The target is an acetolactate synthase 3 regulatory subunit domain protein from Sphingomonadales, and the sequence here may be just one domain of it.

Target sequence: MNDKIRIDFAMAEGAVLRVLGLIERRGYRLCAIGMTEHEDGETASMELEIAARDAGRDLAVLDRQIRRLVGIRAVARFPMPMASAA

The site is mostly helical and rich in arginine. Target Leu17, Arg18, Leu22, Arg25 and Arg26 form one helical stretch, and Ala60, Val61, Arg64, Gln65 and Arg68 another, flanked by loops at residues 55–58 and 69–70.

The binder is a 123-residue nanobody, numbered sequentially rather than by an antibody scheme.

Starting design: QVQLVESGGGLAKPGGSLRLSCVATGTSISGKLVGWYRQAPGKDRELVAEILDEDLINYADSVKGRFTISRDDAKNAVYLQMSDLKSEDTAVYYCNIVDDYPTESSYDGVDYWGQGTRVTVSS

Predicted structure:
Amino acid sequence: MNDKIRIDFAMAEGAVLRVLGLIERRGYRLCAIGMTEHEDGETASMELEIAARDAGRDLAVLDRQIRRLVGIRAVARFPMPMASAA
Amino acid sequence: QVQLVESGGGLAKPGGSLRLSCVATGTSISGKLVGWYRQAPGKDRELVAEILDEDLINYADSVKGRFTISRDDAKNAVYLQMSDLKSEDTAVYYCNIVDDYPTESSYDGVDYWGQGTRVTVSS
């Protein structure tokens, strides 16, 4: 039911809030939020559990929108889309 | 000032077709998520279709195969071709443009909405 997303990003003022705000404006409820700052002090990872509030949401659209935010380095979804060679 | 003007709504018979148009002024739709939502009497507004600037298109299950969203960035317009209309498609249809973060210093994105165009499918 819930989708899990990992986002790797550059630390900057407002970076976390922009991701969380986007997710909520796109019709997802935030169920769990975790963040780990990396040892370099310049990058971090967010792990999120989210759930669509209504039918018809497509996580691929949200993924693409997150990737367009400034400072986003990677987005991974869980369970990962299973390619045979993963 | 951003304005979205929908047109093309009206009365249709079951099985009929309508084409909705939305023209934006005051912002470019290029690069932005644009879409259509609808709100039937007594119900919450729901996503109908959305399209990003590439080939990423999403439809609500209830309209998949019957409705087609398209965009014309040169005309700053979004369209919804509705076919095989059903009484449950009766609603006010709203155009939506998502401007996720107009500047790097913004903490909130902005959604723009039109005033809506009414679609009635009478059985």
């Amino acid at each position: 039911m819930n989708d899990k997303i990992r986002i790797d990003f550059a630390m900057a003022e407002g970076a976390v809030l922009r991701v969380l705000g986007l997710i909520e404006r796109r019709g997802y409820r935030l169920c769990a939020i975790g963040m780990t700052e990396h040892e370099d002090g310049e990058t971090a990872s967010m792990e999120l559990e989210i759930a669509a509030r209504d039918a018809g949401r497509d996580l691929a659209v949200l993924d693409r929108q997150i990737r367009r935010l400034v400072g986003i380095r990677a987005v991974a979804r869980f369970p990962m889309p299973m390619a045979s060679a993963a | 000032q951003v304005q979205l003007v929908e047109s093309g709504g009206g009365l249709a018979k079951p099985g009929g077709s309508l084409r909705l148009s939305c023209v934006a002024t005051g912002t470019s739709i290029s690069g932005k998520l644009v879409g259509w939502y609808r709100q039937a009497p007594g119900k919450d507004r729901e996503l109908v279709a959305e399209i990003l600037d590439e080939d990423l298109i999403n439809y609500a299950d209830s309209v998949k195969g019957r409705f087609t969203i398209s965009r014309d960035d040169a005309k700053n317009a979004v369209y919804l071709q509705m076919s095989d209309l059903k009484s449950e498609d009766t609603a006010v249809y709203y155009c939506n443009i998502v401007d996720d973060y107009p500047t790097e210093s913004s903490y909130d994105g902005v959604d723009y909405w039109g005033q809506g165009t009414r679609v009635t499918v009478s059985s």

Every structure and binding outcome here is computed, and none has been measured. A script chooses the mutations, all in the binder. Each mutant is compared with the parent, the best design so far, and its mutations carry forward only if it becomes the new parent.

## Mutant 1

Is binding up, down or flat after Gly31Leu and Ser106Ala?

Prediction: Flat. Position 31, in CDR1, hydrogen-bonds to target Arg68 through its backbone, which leucine can do as well as glycine. Position 106, in CDR3, only grazes target Arg18 before and after.

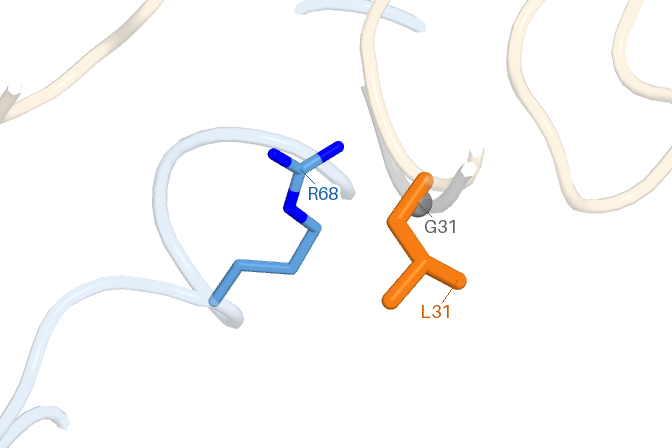
Gly31Leu beside target Arg68, with the old side chain gray, the new one orange and target residues blue. Throughout, dashed lines are the polar contacts of just the one model drawn; the text follows the consensus of the predictions, so the two can differ.

## Mutant 2

Do Asp53His, Asn96Val and Ser106Ala compromise binding?

Prediction: No, binding is intact. In CDR2, Asp53 skims target Arg68, while His53 hydrogen-bonds to target Arg64. Ala106 gains a backbone hydrogen bond to target Arg18, and position 96 makes no lasting contact. Binder Leu52 loses its packing on target Arg68, perhaps cancelling the gains.

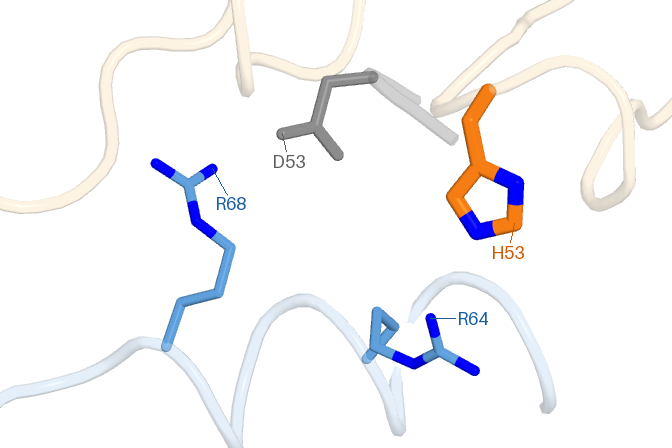
Asp53His with target Arg64 and Arg68.

## Mutant 3

Compared with the parent, do Leu33Met and Asp100Asn improve binding?

Prediction: No, binding declines, and the mutant cannot be placed reliably. In the parent, Leu33 rests on target Arg26, Val61 and Gln65, while Asp100 in CDR3 forms a salt bridge with target Arg25 and a hydrogen bond to Gln65. Asparagine lacks the charge for that bridge, a plausible cost, though the methionine may also matter.

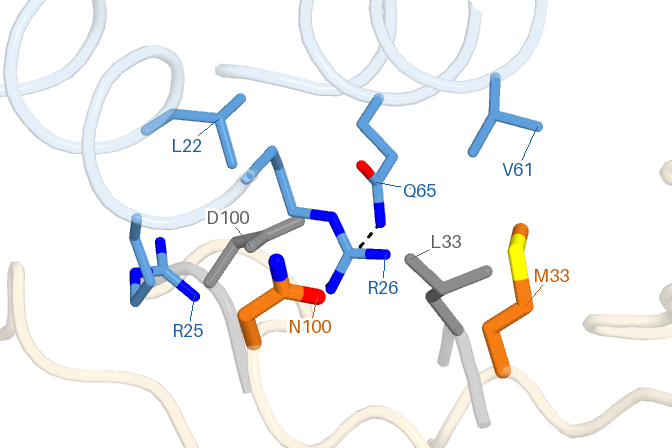
Asp100Asn and Leu33Met with target Leu22, Arg25, Arg26, Val61 and Gln65.

## Mutant 4

Up, down or flat: where does binding go with Leu56Met, Glu104Arg and Asp111Leu?

Prediction: Down, with no dependable pose. The parent's Leu56, in CDR2, packs against target Ala60, Val61 and Arg64. Glu104 has no steady partner, and Asp111 brushes target Arg25. Removing two acids and adding an arginine probably suits this positive surface poorly.

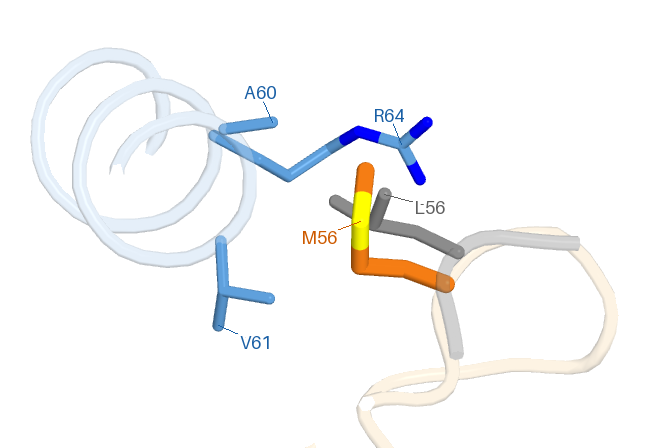
Leu56Met with target Ala60, Val61 and Arg64.

## Mutant 5

Is binding compromised by Glu50Met and Asp100Asn?

Prediction: Yes, it is, and the pose is uncertain. The parent's Glu50, in CDR2, lies against target Val61. Both mutants carrying Asp100Asn fare worse, which suggests that the salt bridge to target Arg25 matters, though neither tests it alone.

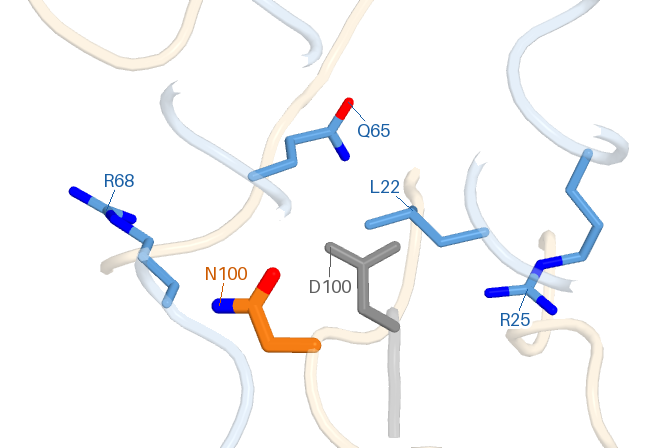
Asp100Asn laid onto the parent's pose, with target Leu22, Arg25, Gln65 and Arg68.

## Mutant 6

Does the version with Leu56Tyr, Glu104Asp and Ser106Asn bind better than the parent?

Prediction: No, binding declines, and no clear pose emerges. Positions 104 and 106 contribute little contact in the parent, so suspicion falls on 56, where a tyrosine ring may crowd target Ala60, Val61 and Arg64.

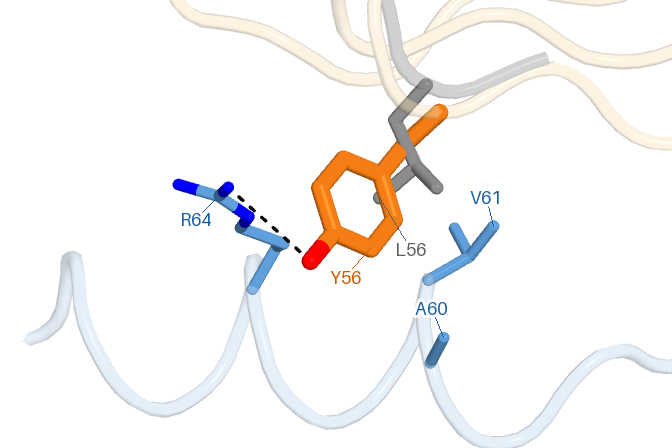
Leu56Tyr with target Ala60, Val61 and Arg64.

## Mutant 7

After Asp100Glu and Glu104Pro, is binding up, down or flat?

Prediction: Up, and this becomes the parent. Glu100 keeps the salt bridge to target Arg25 and trades the hydrogen bond to Gln65 for packing on target Leu22 and Leu69. Its extra methylene seems to add hydrophobic contact without sacrificing charge. Position 104 still has no steady partner, though proline could help by stiffening the loop.

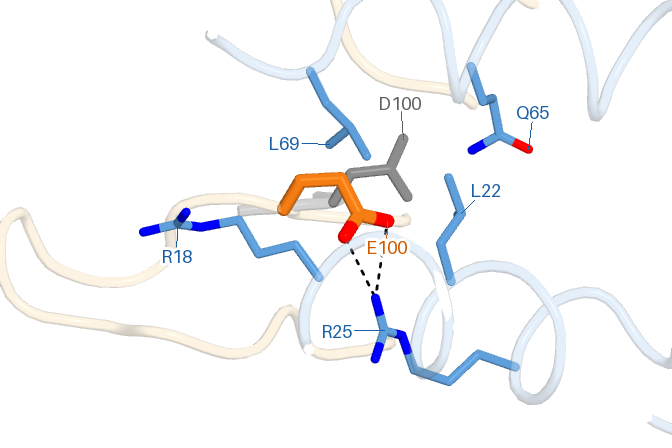
Asp100Glu with target Leu22, Arg25, Gln65 and Leu69.

## Mutant 8

Do Leu52Trp, Asn58Ser and Tyr107Met weaken binding?

Prediction: Yes, they do. Trp52, in CDR2, adds target Gln65 to leucine's contacts with Arg64 and Arg68. Ser58 keeps a hydrogen bond to the backbone of target Gly56 but loses packing on Asp58. Met107, in CDR3, touches target Leu17 in place of tyrosine's hydrogen bond to Glu13 and packing on Glu13 and Gly14.

Elsewhere, new polar contacts to target Arg26 and Gln65 apparently fail to offset losses that include binder Glu100's packing on target Leu22 and binder Asp53's salt bridge to target Arg68.

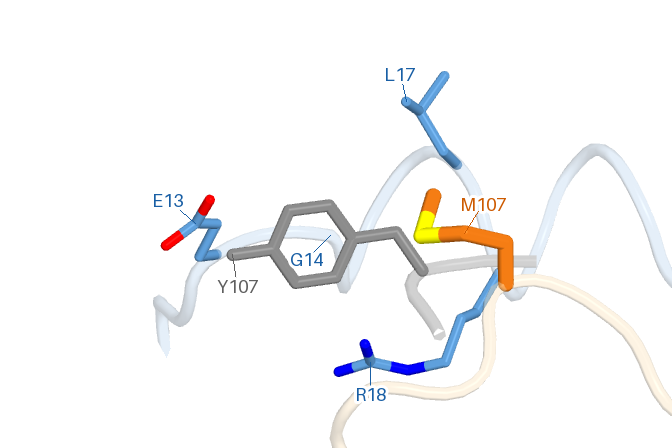
Tyr107Met with target Glu13, Gly14, Leu17 and Arg18.

## Mutant 9

Relative to the parent, is binding improved by Leu56Ala, Ser105Asp and Asp108Glu?

Prediction: Yes, binding improves, giving a new parent. The contacts do not readily explain it. Ala56 only grazes target Val61 and Arg64, position 108 loses a salt bridge to target Arg25, and Asp105 finds no steady partner. Binder Leu52 does gain packing on target Gln65, so the smaller residue at 56 may let CDR2 settle. The added negative charge could also help.

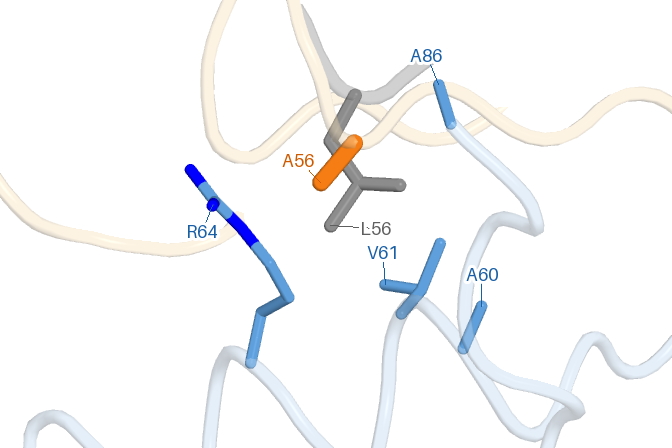
Leu56Ala with target Ala60, Val61 and Arg64.

## Mutant 10

On this parent, do Leu52Trp, Asn58Ser and Tyr107Met send binding up, down or leave it flat?

Prediction: Up, and all three carry forward. Trp52 covers target Arg64, Gln65 and Arg68, as leucine does, but with a broad ring suited to lying against arginines. Ser58 shifts from asparagine's hydrogen bond with target Gly56 to one with the Asp58 backbone, and packs on Arg57. Met107 keeps target Gly14 but loses Glu13.

Binder Ala56 now nestles against target Ala60 and Val61, and binder Glu50 pairs with target Arg57, although polar contacts to target Arg68 and Arg25 go. The same trio fares worse in mutant 8, so context matters; perhaps Ala56 leaves room for the tryptophan.

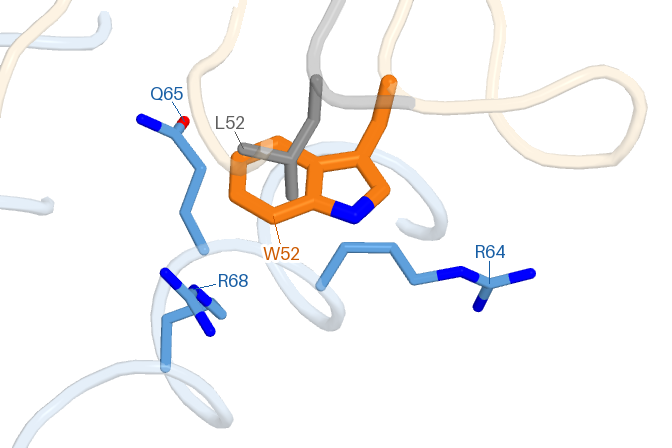
Leu52Trp with target Arg64, Gln65 and Arg68.

## Mutant 11

Do Trp52Tyr and Glu108Asp compromise binding?

Prediction: Yes, severely. Tyr52 retains tryptophan's partners and adds target Val61, while the shorter Asp108 nearly loses glutamate's packing on target Arg25. Binder Leu33 comes off target Gln65, and binder Glu100 off target Leu69. The damage may lie in a shift across the interface.

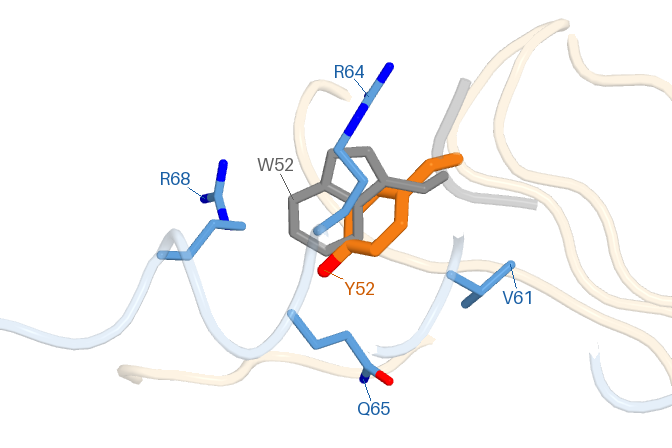
Trp52Tyr with target Val61, Arg64, Gln65 and Arg68.

## Mutant 12

Compared with the parent, do Ser58Arg and Asp111Glu improve binding?

Prediction: No, binding declines sharply, leaving no trustworthy pose. The parent's Ser58 sits against target Arg57, where another arginine would bring bulk and like charge. Lengthening binder Asp111 may also disturb its salt bridge to target Arg26.

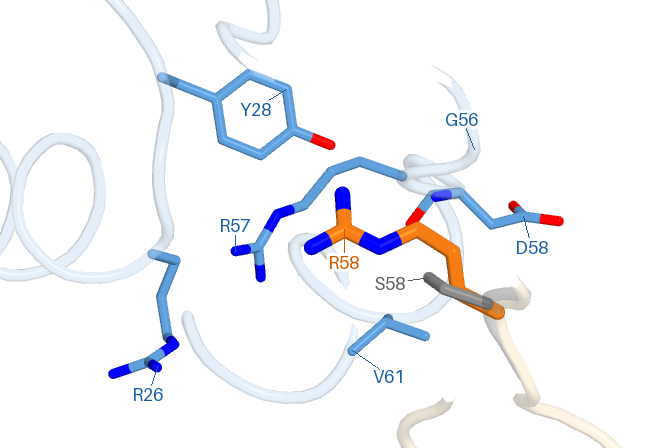
Ser58Arg laid onto the parent's pose, with target Arg26, Gly56, Arg57 and Asp58.

## Mutant 13

Is binding up, down or flat with Ser58Asn and Ser106Phe?

Prediction: Far down. Asn58 preserves serine's contacts with target Arg57 and Asp58. Phe106, however, loses the backbone hydrogen bond to target Arg18 and merely brushes Leu17 and Arg18. Binder Tyr101 and Glu100 also lose contacts with target Arg18, Leu69 and Val70, suggesting that the bulky ring displaces CDR3.

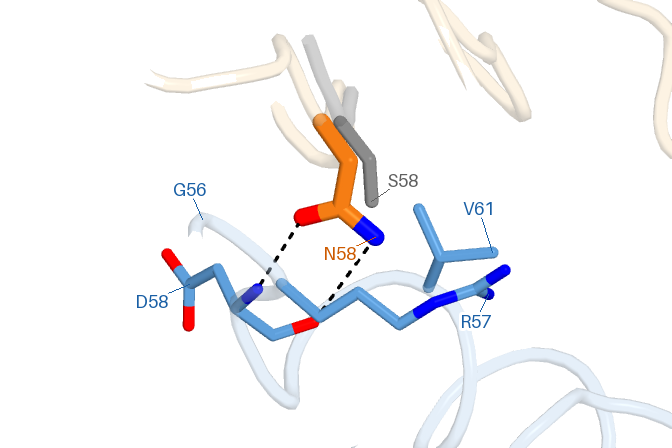
Ser58Asn with target Gly56, Arg57, Asp58 and Val61.

## Mutant 14

Does binding suffer with Glu50Tyr, Tyr59Gln and Tyr101Met?

Prediction: Yes, greatly. Tyr50 gives up glutamate's salt bridge to target Arg57 and packing on Val61, and binder Leu47 also leaves that arginine. Met101 still packs on target Leu69 and Val70, but swaps Arg18 for Arg68 and loses a hydrogen bond to the Val70 backbone. Position 59 goes from grazing target Gly56 to a backbone hydrogen bond with it, evidently too little compensation.

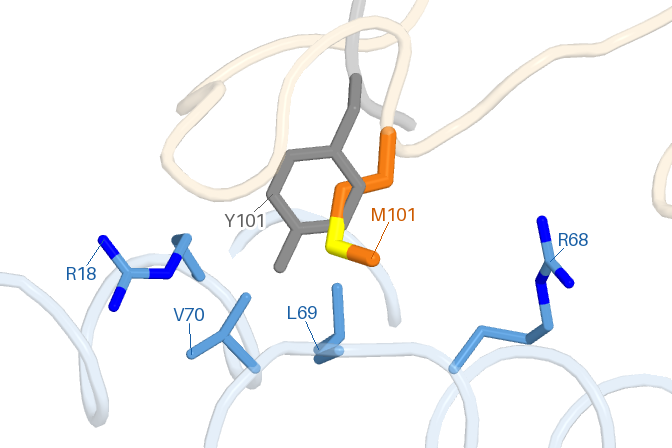
Tyr101Met with target Arg18, Arg68, Leu69 and Val70.

## Mutant 15

Does the version with Ala56Gly and Met107Tyr improve on the parent's binding?

Prediction: No, binding falls steeply and the pose is unresolved. Glycine removes the methyl group that packs on target Ala60, Val61 and Arg64, and may loosen CDR2. Tyrosine, present in earlier parents, might no longer fit where Met107 meets target Gly14. Either could be responsible.

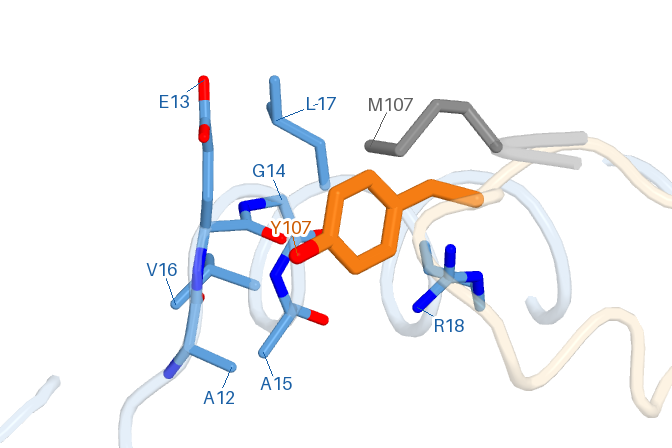
Met107Tyr laid onto the parent's pose, with target Glu13, Gly14, Leu17 and Arg18.

## Mutant 16

Up, down or flat: what happens to binding after Ala56Val and Ser106Ala?

Prediction: Down. Val56 keeps target Ala60 and Val61 but loses Arg64, and binder Ser58 lets go of target Arg57 and Asp58. Ala106 retains the backbone hydrogen bond to target Arg18 and appears harmless in mutants 1 and 2, so valine's branched bulk is the likelier cause.

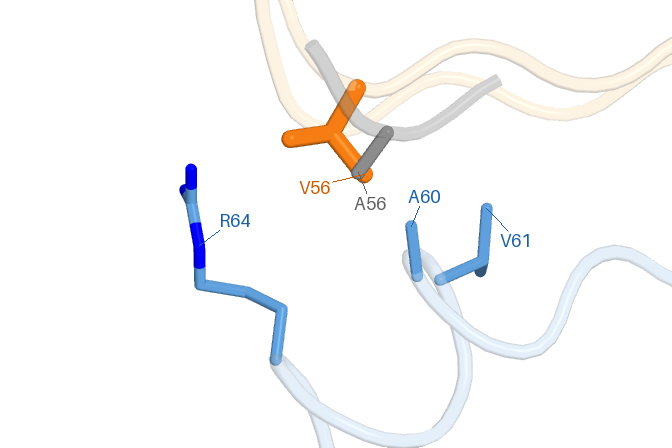
Ala56Val with target Ala60, Val61 and Arg64.

## Mutant 17

Is binding compromised by Val98Asn and Tyr101Thr?

Prediction: No, it strengthens, and this becomes the parent. Asn98, in CDR3, keeps valine's packing on target Arg26, and its amide adds a hydrogen bond to Gln65. Thr101 packs on target Arg68 and Leu69, giving up tyrosine's contacts with Arg18 and Val70. Binder Glu50 gains a salt bridge to target Arg26 and binder Glu100 packs on it, so a closer fit around this arginine may explain the gain.

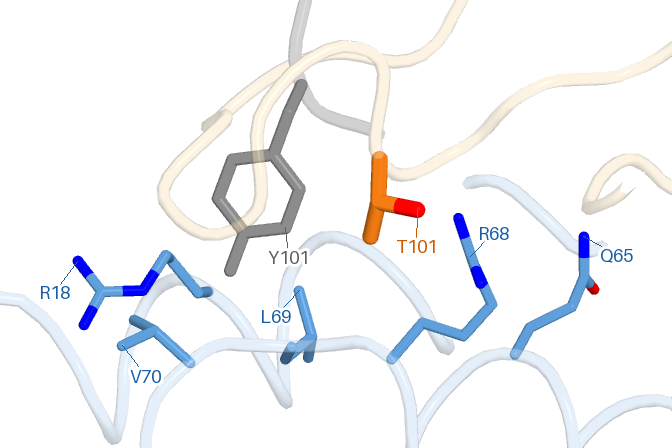
Tyr101Thr with target Arg18, Arg68, Leu69 and Val70.

## Mutant 18

Against the parent, do Ile57Asn, Glu100Asp and Pro104Tyr improve binding?

Prediction: No, binding drops a long way. Asp100 keeps target Leu22 and Arg25 and hydrogen-bonds to Gln65, but loses both the salt bridge and the packing with Arg26, presumably for lack of reach. Tyr104 loses the backbone hydrogen bond that proline now makes with target Val70. Position 57 only skims target Asp58 and Val61 either way.

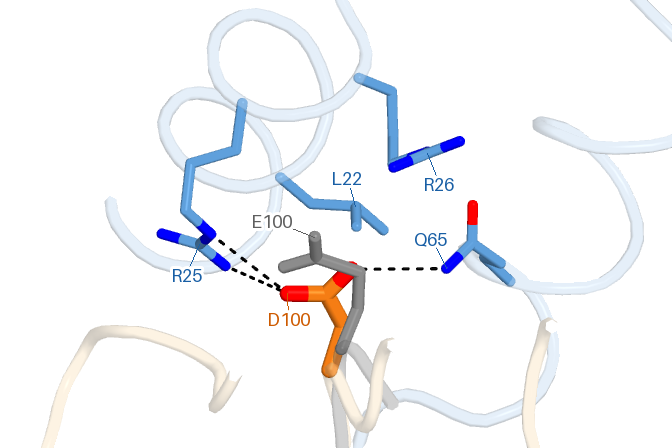
Glu100Asp with target Leu22, Arg25, Arg26 and Gln65.

## Mutant 19

Is binding up, down or flat after Asn98Gln and Thr101Tyr?

Prediction: Far down. The longer Gln98 still packs on target Arg26, but hydrogen-bonds to it instead of Gln65. Tyr101 keeps target Leu69 and trades Arg68 for Val70. Binder Glu50 loses its salt bridge to target Arg26, and binder Met107 its backbone hydrogen bond to target Arg25. The larger pair seems to unsettle this network.

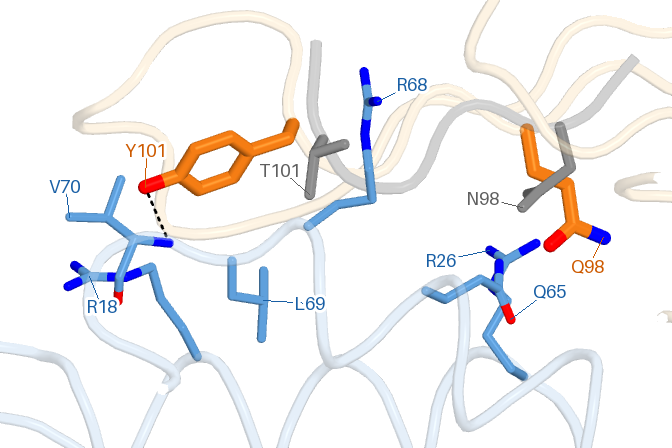
Thr101Tyr and Asn98Gln with target Arg26, Gln65, Arg68, Leu69 and Val70.

## The final design

Mutant 17 is the best overall, with a confidently modelled interface and far better predicted binding than the start. It carries Leu52Trp, Leu56Ala, Asn58Ser, Val98Asn, Asp100Glu, Tyr101Thr, Glu104Pro, Ser105Asp, Tyr107Met and Asp108Glu.

Final sequence: QVQLVESGGGLAKPGGSLRLSCVATGTSISGKLVGWYRQAPGKDRELVAEIWDEDAISYADSVKGRFTISRDDAKNAVYLQMSDLKSEDTAVYYCNINDETPTPDSMEGVDYWGQGTRVTVSS

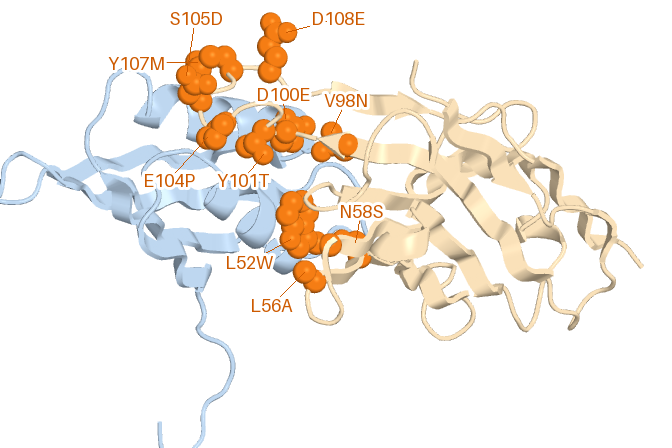
The final complex, with the target pale blue, the binder pale orange and side chains that differ from the start as orange spheres.

## What this target wants

The predictions favor acids that reach the target's arginines. Binder Glu100 pairs with target Arg25 and Arg26 while packing on Leu22, binder Glu50 pairs with target Arg26 and Arg57, and binder Asp53 with target Arg64.

Around those charges, they favor a broad tryptophan at binder position 52 across target Arg64, Gln65 and Arg68, with alanine at binder 56 against target Ala60 and Val61 and serine at binder 58 by the target's loop. Binder Leu33 packs on target Val61 and Gln65 throughout the favored start and finish. In CDR3, the preferred set is a short amide at 98 for target Gln65, threonine at 101 for target Arg68 and Leu69, proline at 104 beside target Val70, and methionine at 107 on target Leu17 and Arg18.

The predictions disfavor removing the charge at binder 50 or 100, adding arginines, putting a large ring at 106, and moving from alanine at 56 to glycine or anything bulkier. Because the mutations always come in groups, these preferences are inferences, and mutants 8 and 10 show that the same changes can be predicted to hurt one parent and help another.